# Mutating a helical minibinder against YjbR

The target was the YjbR protein from Cellulomonas, or possibly one domain of it.

Target sequence: MDVDDVRRLALALPDVTERSSWGEPAWFHRRLVARMWDTHRLTVHVEDDGERRALAAQEPDVYSTTDHHRGTDLVLVDLRAADADLVRAHLAESWWWAAPDALRRRHAHLGPDASAGGSG

Starting minibinder, 79 residues: SEEIKKELRRLRRDARKAIRNARASNHSPRIKLIAIDAGNEILRRVKAALEIPDEAEQDRELDALNRRFHEFFEGFPPD

The site on the target combined aromatic and aliphatic side chains (W22, F28, L32, W37 and L74) with a basic pair, R30 and R31. It also took in the target loop from D67 to T72 and a helix bearing D101, A102 and R105. The binder initially met this surface with helix 1, helix 3 and its C-terminal loop.

All structures and binding effects described here were computed, and none has been tested by experiment. Each round was compared with the working design, the highest-ranked sequence up to that point. Residues belong to the binder unless assigned to the target.

## Round 1: R10M and D63E

Together, R10M in helix 1 and D63E in helix 3 left the ranking about level, and neither was kept. M10 still lay against target R31, without arginine's like charge, but E63 lost the salt bridge to target R30. Elsewhere, E7 paired with target R30 and K6 lost its bridge to target D101. Gains and losses may have cancelled.

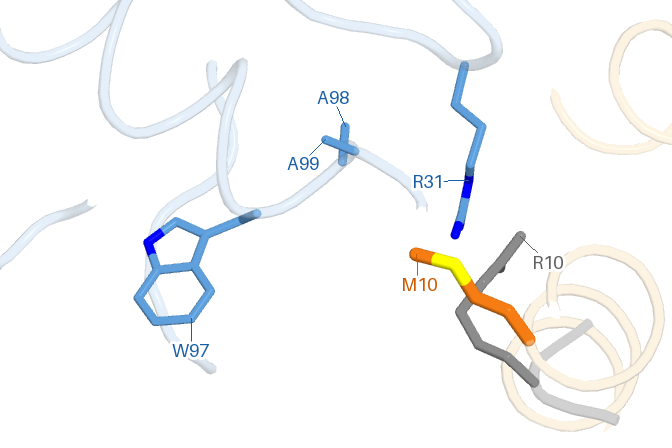
R10M is shown with the old side chain in gray, the new one in orange, and target R31, W97, A98 and A99 in blue. The close-ups each come from a single predicted structure, whose polar contacts are dashed; the text follows the consensus of the predictions, so the two can differ.

## Round 2: H70L

H70L, in helix 3, ranked far lower. Histidine had hydrogen-bonded to target S21 while resting against target F28 and L32. The variant could not be placed reliably on the target, but leucine's lack of both a flat ring and polar atoms suggests a poor match.

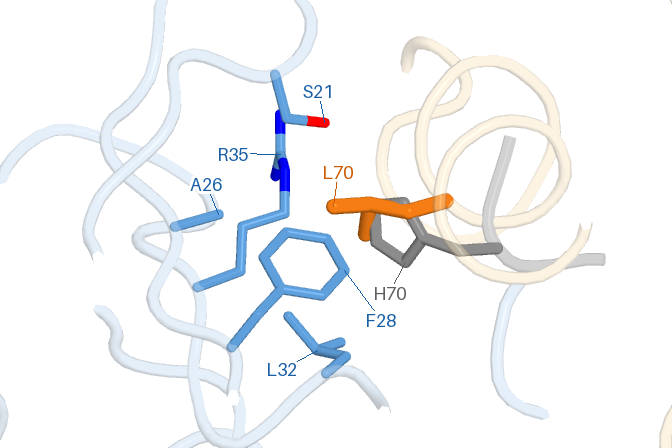
H70L is shown with target S21, F28 and L32.

## Round 3: E3I

In helix 1, E3I was predicted to weaken binding greatly. Glutamate had formed a salt bridge with target R105, despite lying near the acidic target D101. Isoleucine touched only target A102, apparently a poor exchange for the charge pair.

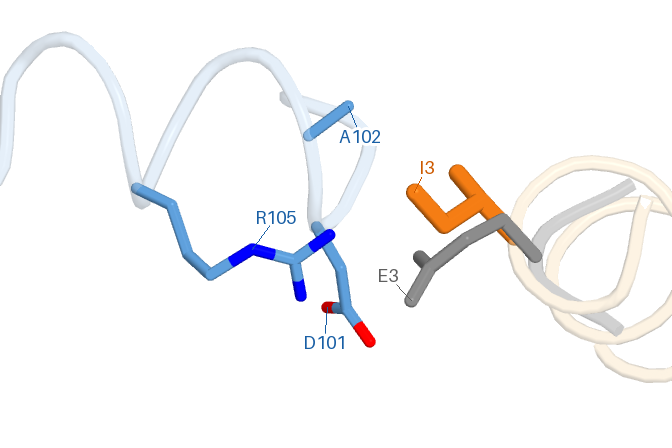
E3I appears beside target D101, A102 and R105.

## Round 4: E71I

The helix 3 mutation E71I ranked far below the working design. E71 had shared a backbone hydrogen bond with target W22, and the variant had no dependable binding arrangement. Branching at isoleucine's beta carbon may have disturbed the helix, though the contacts did not settle the cause.

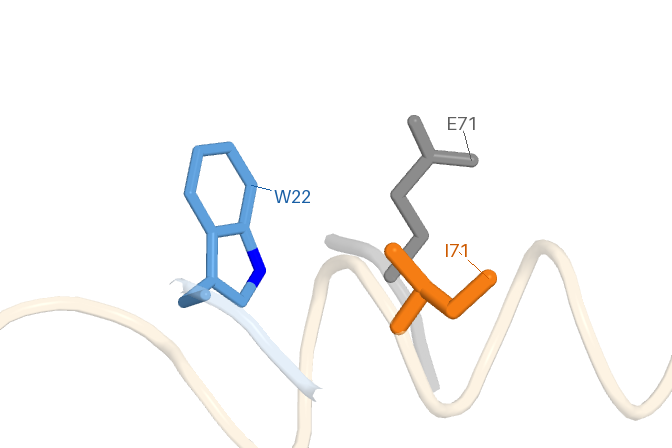
E71I is shown near target W22, with the variant laid onto the earlier design's pose.

## Round 5: G75M and F76M

Combining G75M and F76M in the C-terminal loop sharply weakened predicted binding. G75 had made a backbone hydrogen bond to target W22, while F76 had packed against that tryptophan and made a backbone hydrogen bond to target H68. The new complex was too uncertain to interpret. The loop may have needed glycine's flexibility, but the two effects could not be separated.

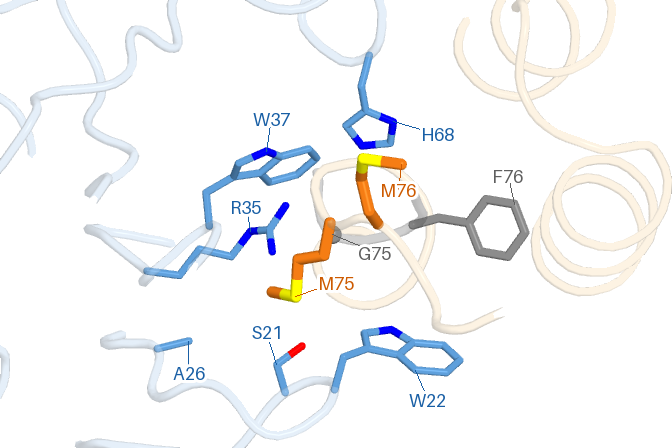
G75M and F76M are shown with target residues including W22, W37 and H68.

## Round 6: N66A

N66A, in helix 3, ranked higher and entered the working design. Asparagine had only grazed target R30 and R31. Alanine settled against target R30, as did L62, and R10 gained a hydrogen bond to the backbone of target A98. A small, helix-favoring residue plausibly allowed a closer fit, outweighing the contacts that G75, F76 and P77 lost with target W22 and H68.

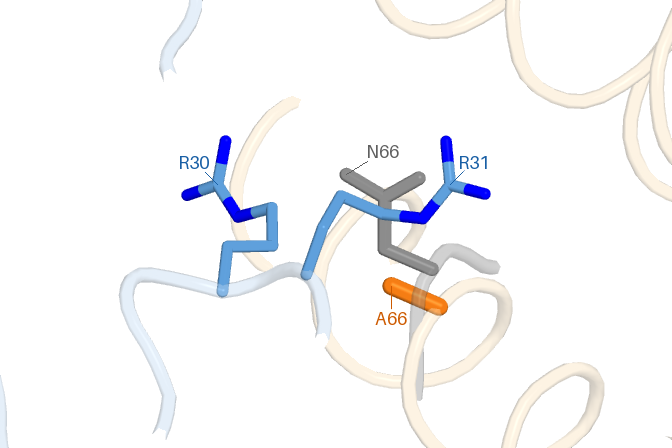
N66A appears beside target R30 and R31.

## Round 7: K17N

With K17N in helix 1, the design ranked far lower. Lysine had merely brushed target G71, and the variant's placement was unreliable, so the contacts did not explain the drop. Asparagine's weaker tendency to form helices may have contributed.

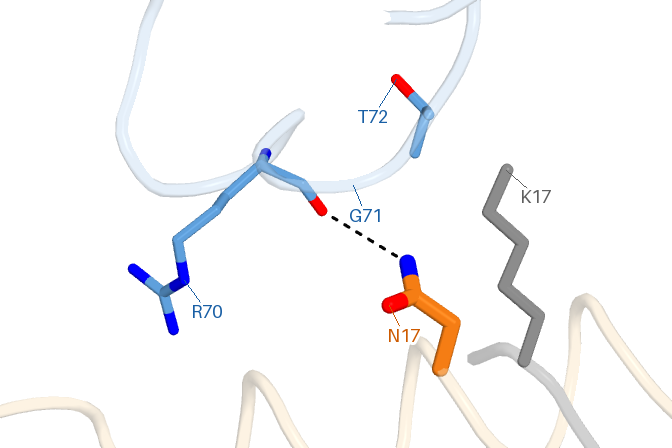
K17N is shown with target R70, G71 and T72.

## Round 8: R10E and F76P

R10E in helix 1 and F76P in the C-terminal loop were together predicted to strengthen binding, and both were carried forward. R10 had hydrogen-bonded to the backbone of target W97 and A98, but close to the positive target R31 and R104. Glutamate gave up those bonds and that repulsion, though it lay near a like charge of its own, target D101. E7 gained a salt bridge to target R30.

Proline retained phenylalanine's contact with target W22 but not with target W37. Charge relief or a stiffer loop could have helped; neither mutation was tested alone.

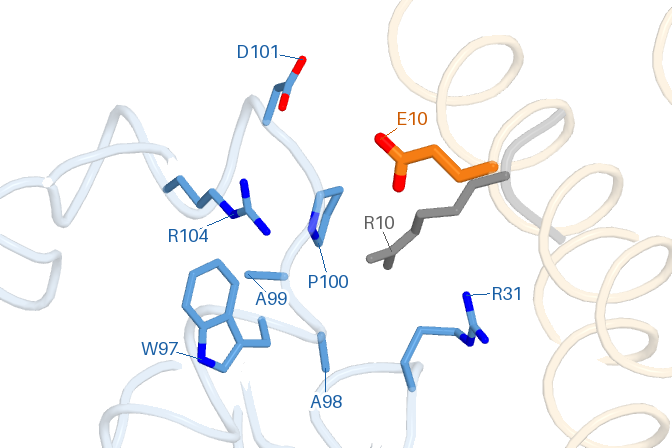
R10E is shown among target residues including R31, D101 and R104.

## Round 9: E3V

E3V ranked lower. Glutamate had packed against target A102 and paired with target R105, whereas valine scarcely reached the former and could not pair with the latter. New contacts from K6 and E10 to target D101 apparently did not compensate. As with isoleucine, the missing salt bridge was the likely cost.

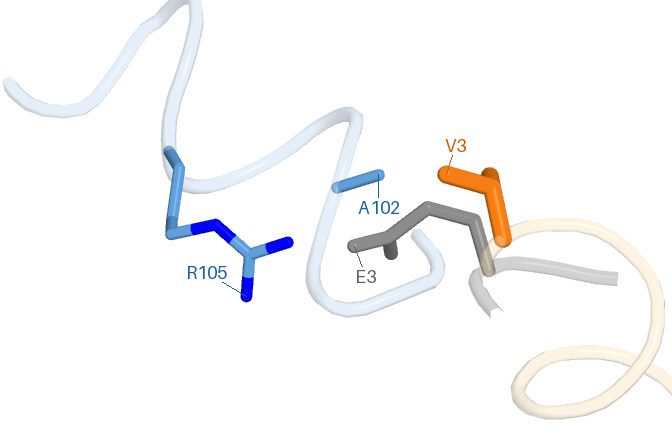
E3V appears beside target A102 and R105.

## Round 10: D63E and P77N

Pairing D63E with the loop mutation P77N was predicted to weaken binding substantially. This time E63 preserved the salt bridge to target R30. Proline had rested on target W37 and H68, while asparagine made only glancing contact with the histidine. That pointed toward position 77, without isolating it.

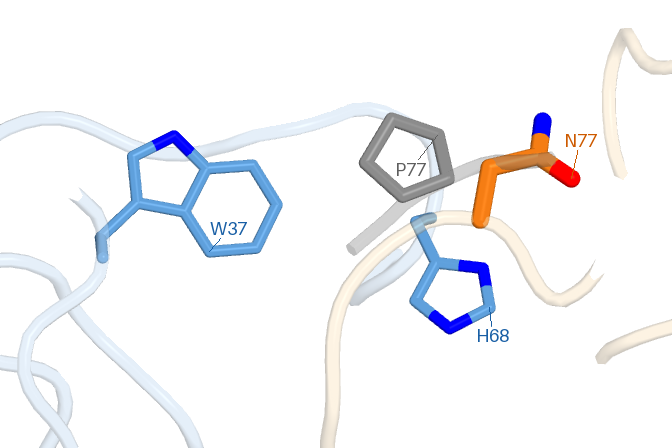
P77N is shown with target W37 and H68.

## Round 11: H70Y

H70Y ranked far lower. Tyrosine kept the hydrogen bond to target S21 and the packing on target S21, F28 and L32, and also reached target W22. However, E71 lost its backbone hydrogen bond to that tryptophan, and E3 left target A102. The larger ring may have shifted the binder. Taken with H70L, this suggested that both size and polarity mattered here.

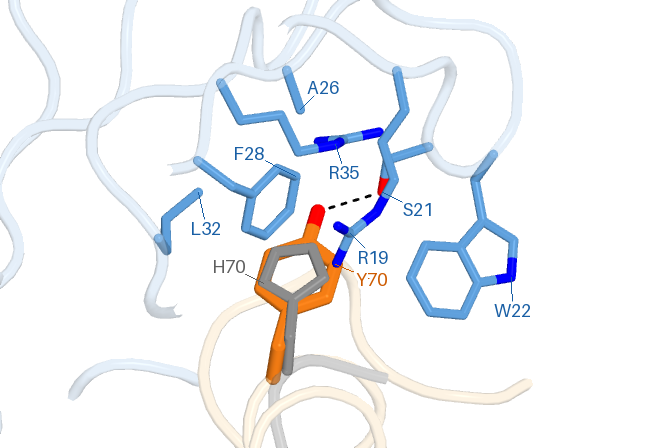
H70Y is shown among target residues including S21, W22, F28 and L32.

## Round 12: E74Q

Predicted binding weakened steeply with E74Q, at the end of helix 3. Both side chains lay against target L32 and L74, so the contacts offered no explanation. Since glutamine has nearly the same shape as glutamate, the negative charge may have mattered at this arginine-rich site.

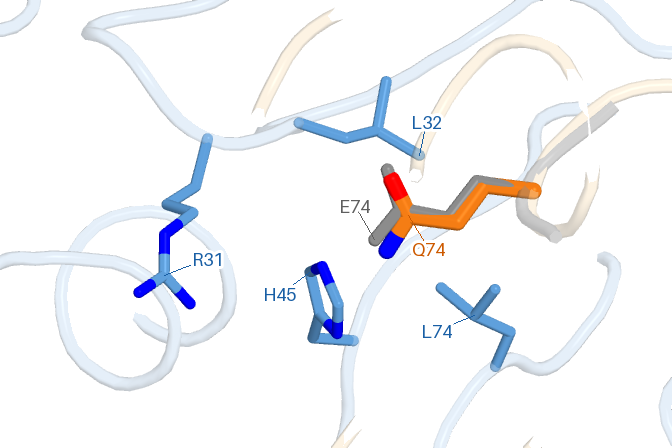
E74Q appears with target R31, L32, H45 and L74.

## Round 13: R67Y and P77N

The combination of R67Y in helix 3 and P77N ranked lower. Tyrosine kept arginine's packing on target R19 without the like charge, touched target F28 and hydrogen-bonded to the backbone of target S20. N77 retained contact with target H68 but lost target W37. P77N may have masked a useful change, but R67Y was never assessed alone.

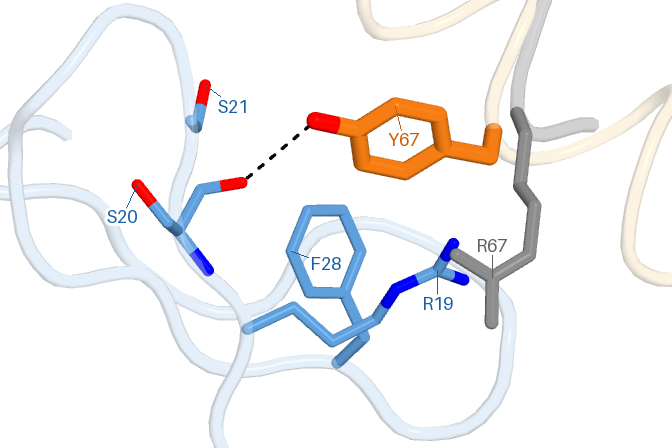
R67Y is shown with target R19, S20, S21 and F28.

## Round 14: L11S

L11S, in helix 1, ranked much lower. Leucine had only skimmed target R31, and serine made no lasting target contact. E10 gained a salt bridge to target R31, while E3 and P77 lost their packing on target A102 and W37, respectively. Such scattered changes suggested that leucine had supported the binder's own fold.

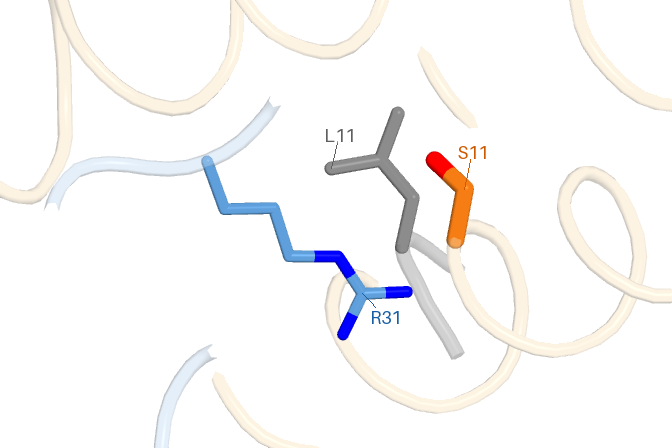
L11S appears beside target R31.

## Round 15: P77H

P77H was predicted to weaken binding. Histidine kept proline's contact with target H68 but not with target W37, although P78 now reached target W22. Every variant replacing P77 had ranked lower, consistent with its rigid ring holding the loop in a useful shape.

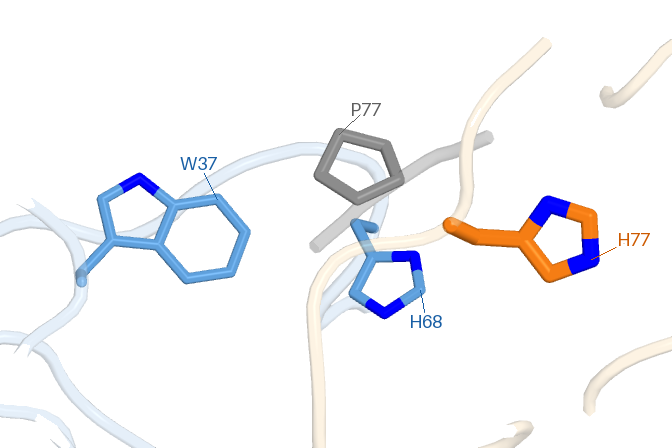
P77H is shown with target W37 and H68.

## Round 16: A35L

A35L, in helix 2, ranked higher and was kept. Alanine had made no consistent contact with the target, whereas leucine reached target H68. H27 also packed against and hydrogen-bonded to that histidine, and K17 replaced N21 in bonding to the backbone of target G71. The larger hydrophobic side chain probably helped enclose target H68, offsetting the loss of G75's backbone bond to it and of P77's contact with target W37.

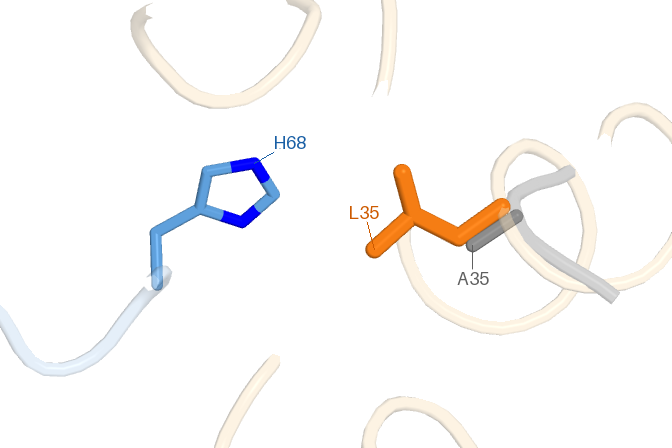
A35L appears beside target H68.

## Round 17: P76A

P76A left predicted binding essentially unchanged, so proline stayed. In the working design it touched target W22 and W37, while alanine touched only the first. Neither the ring nor the second contact seemed essential at this loop position.

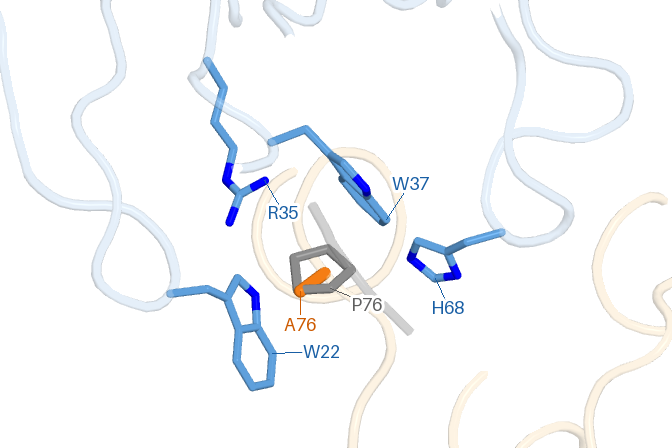
P76A is shown with target W22, R35, W37 and H68.

## The final design: R10E, A35L, N66A and F76P

The best design overall carried R10E, A35L, N66A and F76P. It ranked far higher than the start, and its interface was predicted with confidence.

Final sequence: SEEIKKELRELRRDARKAIRNARASNHSPRIKLILIDAGNEILRRVKAALEIPDEAEQDRELDALARRFHEFFEGPPPD

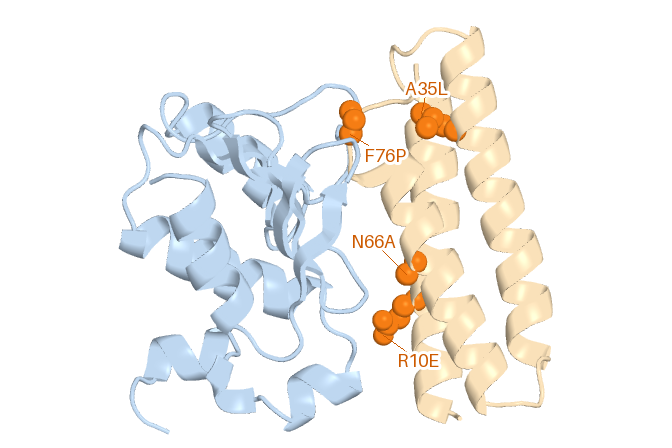
The final complex is shown with the target in pale blue, the binder in pale orange and the side chains that differ from the start as orange spheres.

## What YjbR wants from a binder

The predictions favored acidic side chains facing the target's arginines. In the final model, E3 paired with target R105, D14 with target R31, and E7, D59 and D63 with target R30, against which a small alanine at position 66 also fitted. Histidine was preferred at position 70, against target S21, F28 and L32, and glutamate at positions 71 and 74. Target H68 was met by H27, a hydrophobic leucine at 35 and proline at 77, while either proline or alanine at 76 served against target W22.

The predictions argued against hydrophobic replacements for E3, isoleucine at 71, leucine or tyrosine at 70, glutamine at 74, paired methionines at 75 and 76, and replacing P77. They also favored keeping L11 and K17, where mutations were costly even though the original residues had hardly touched the target.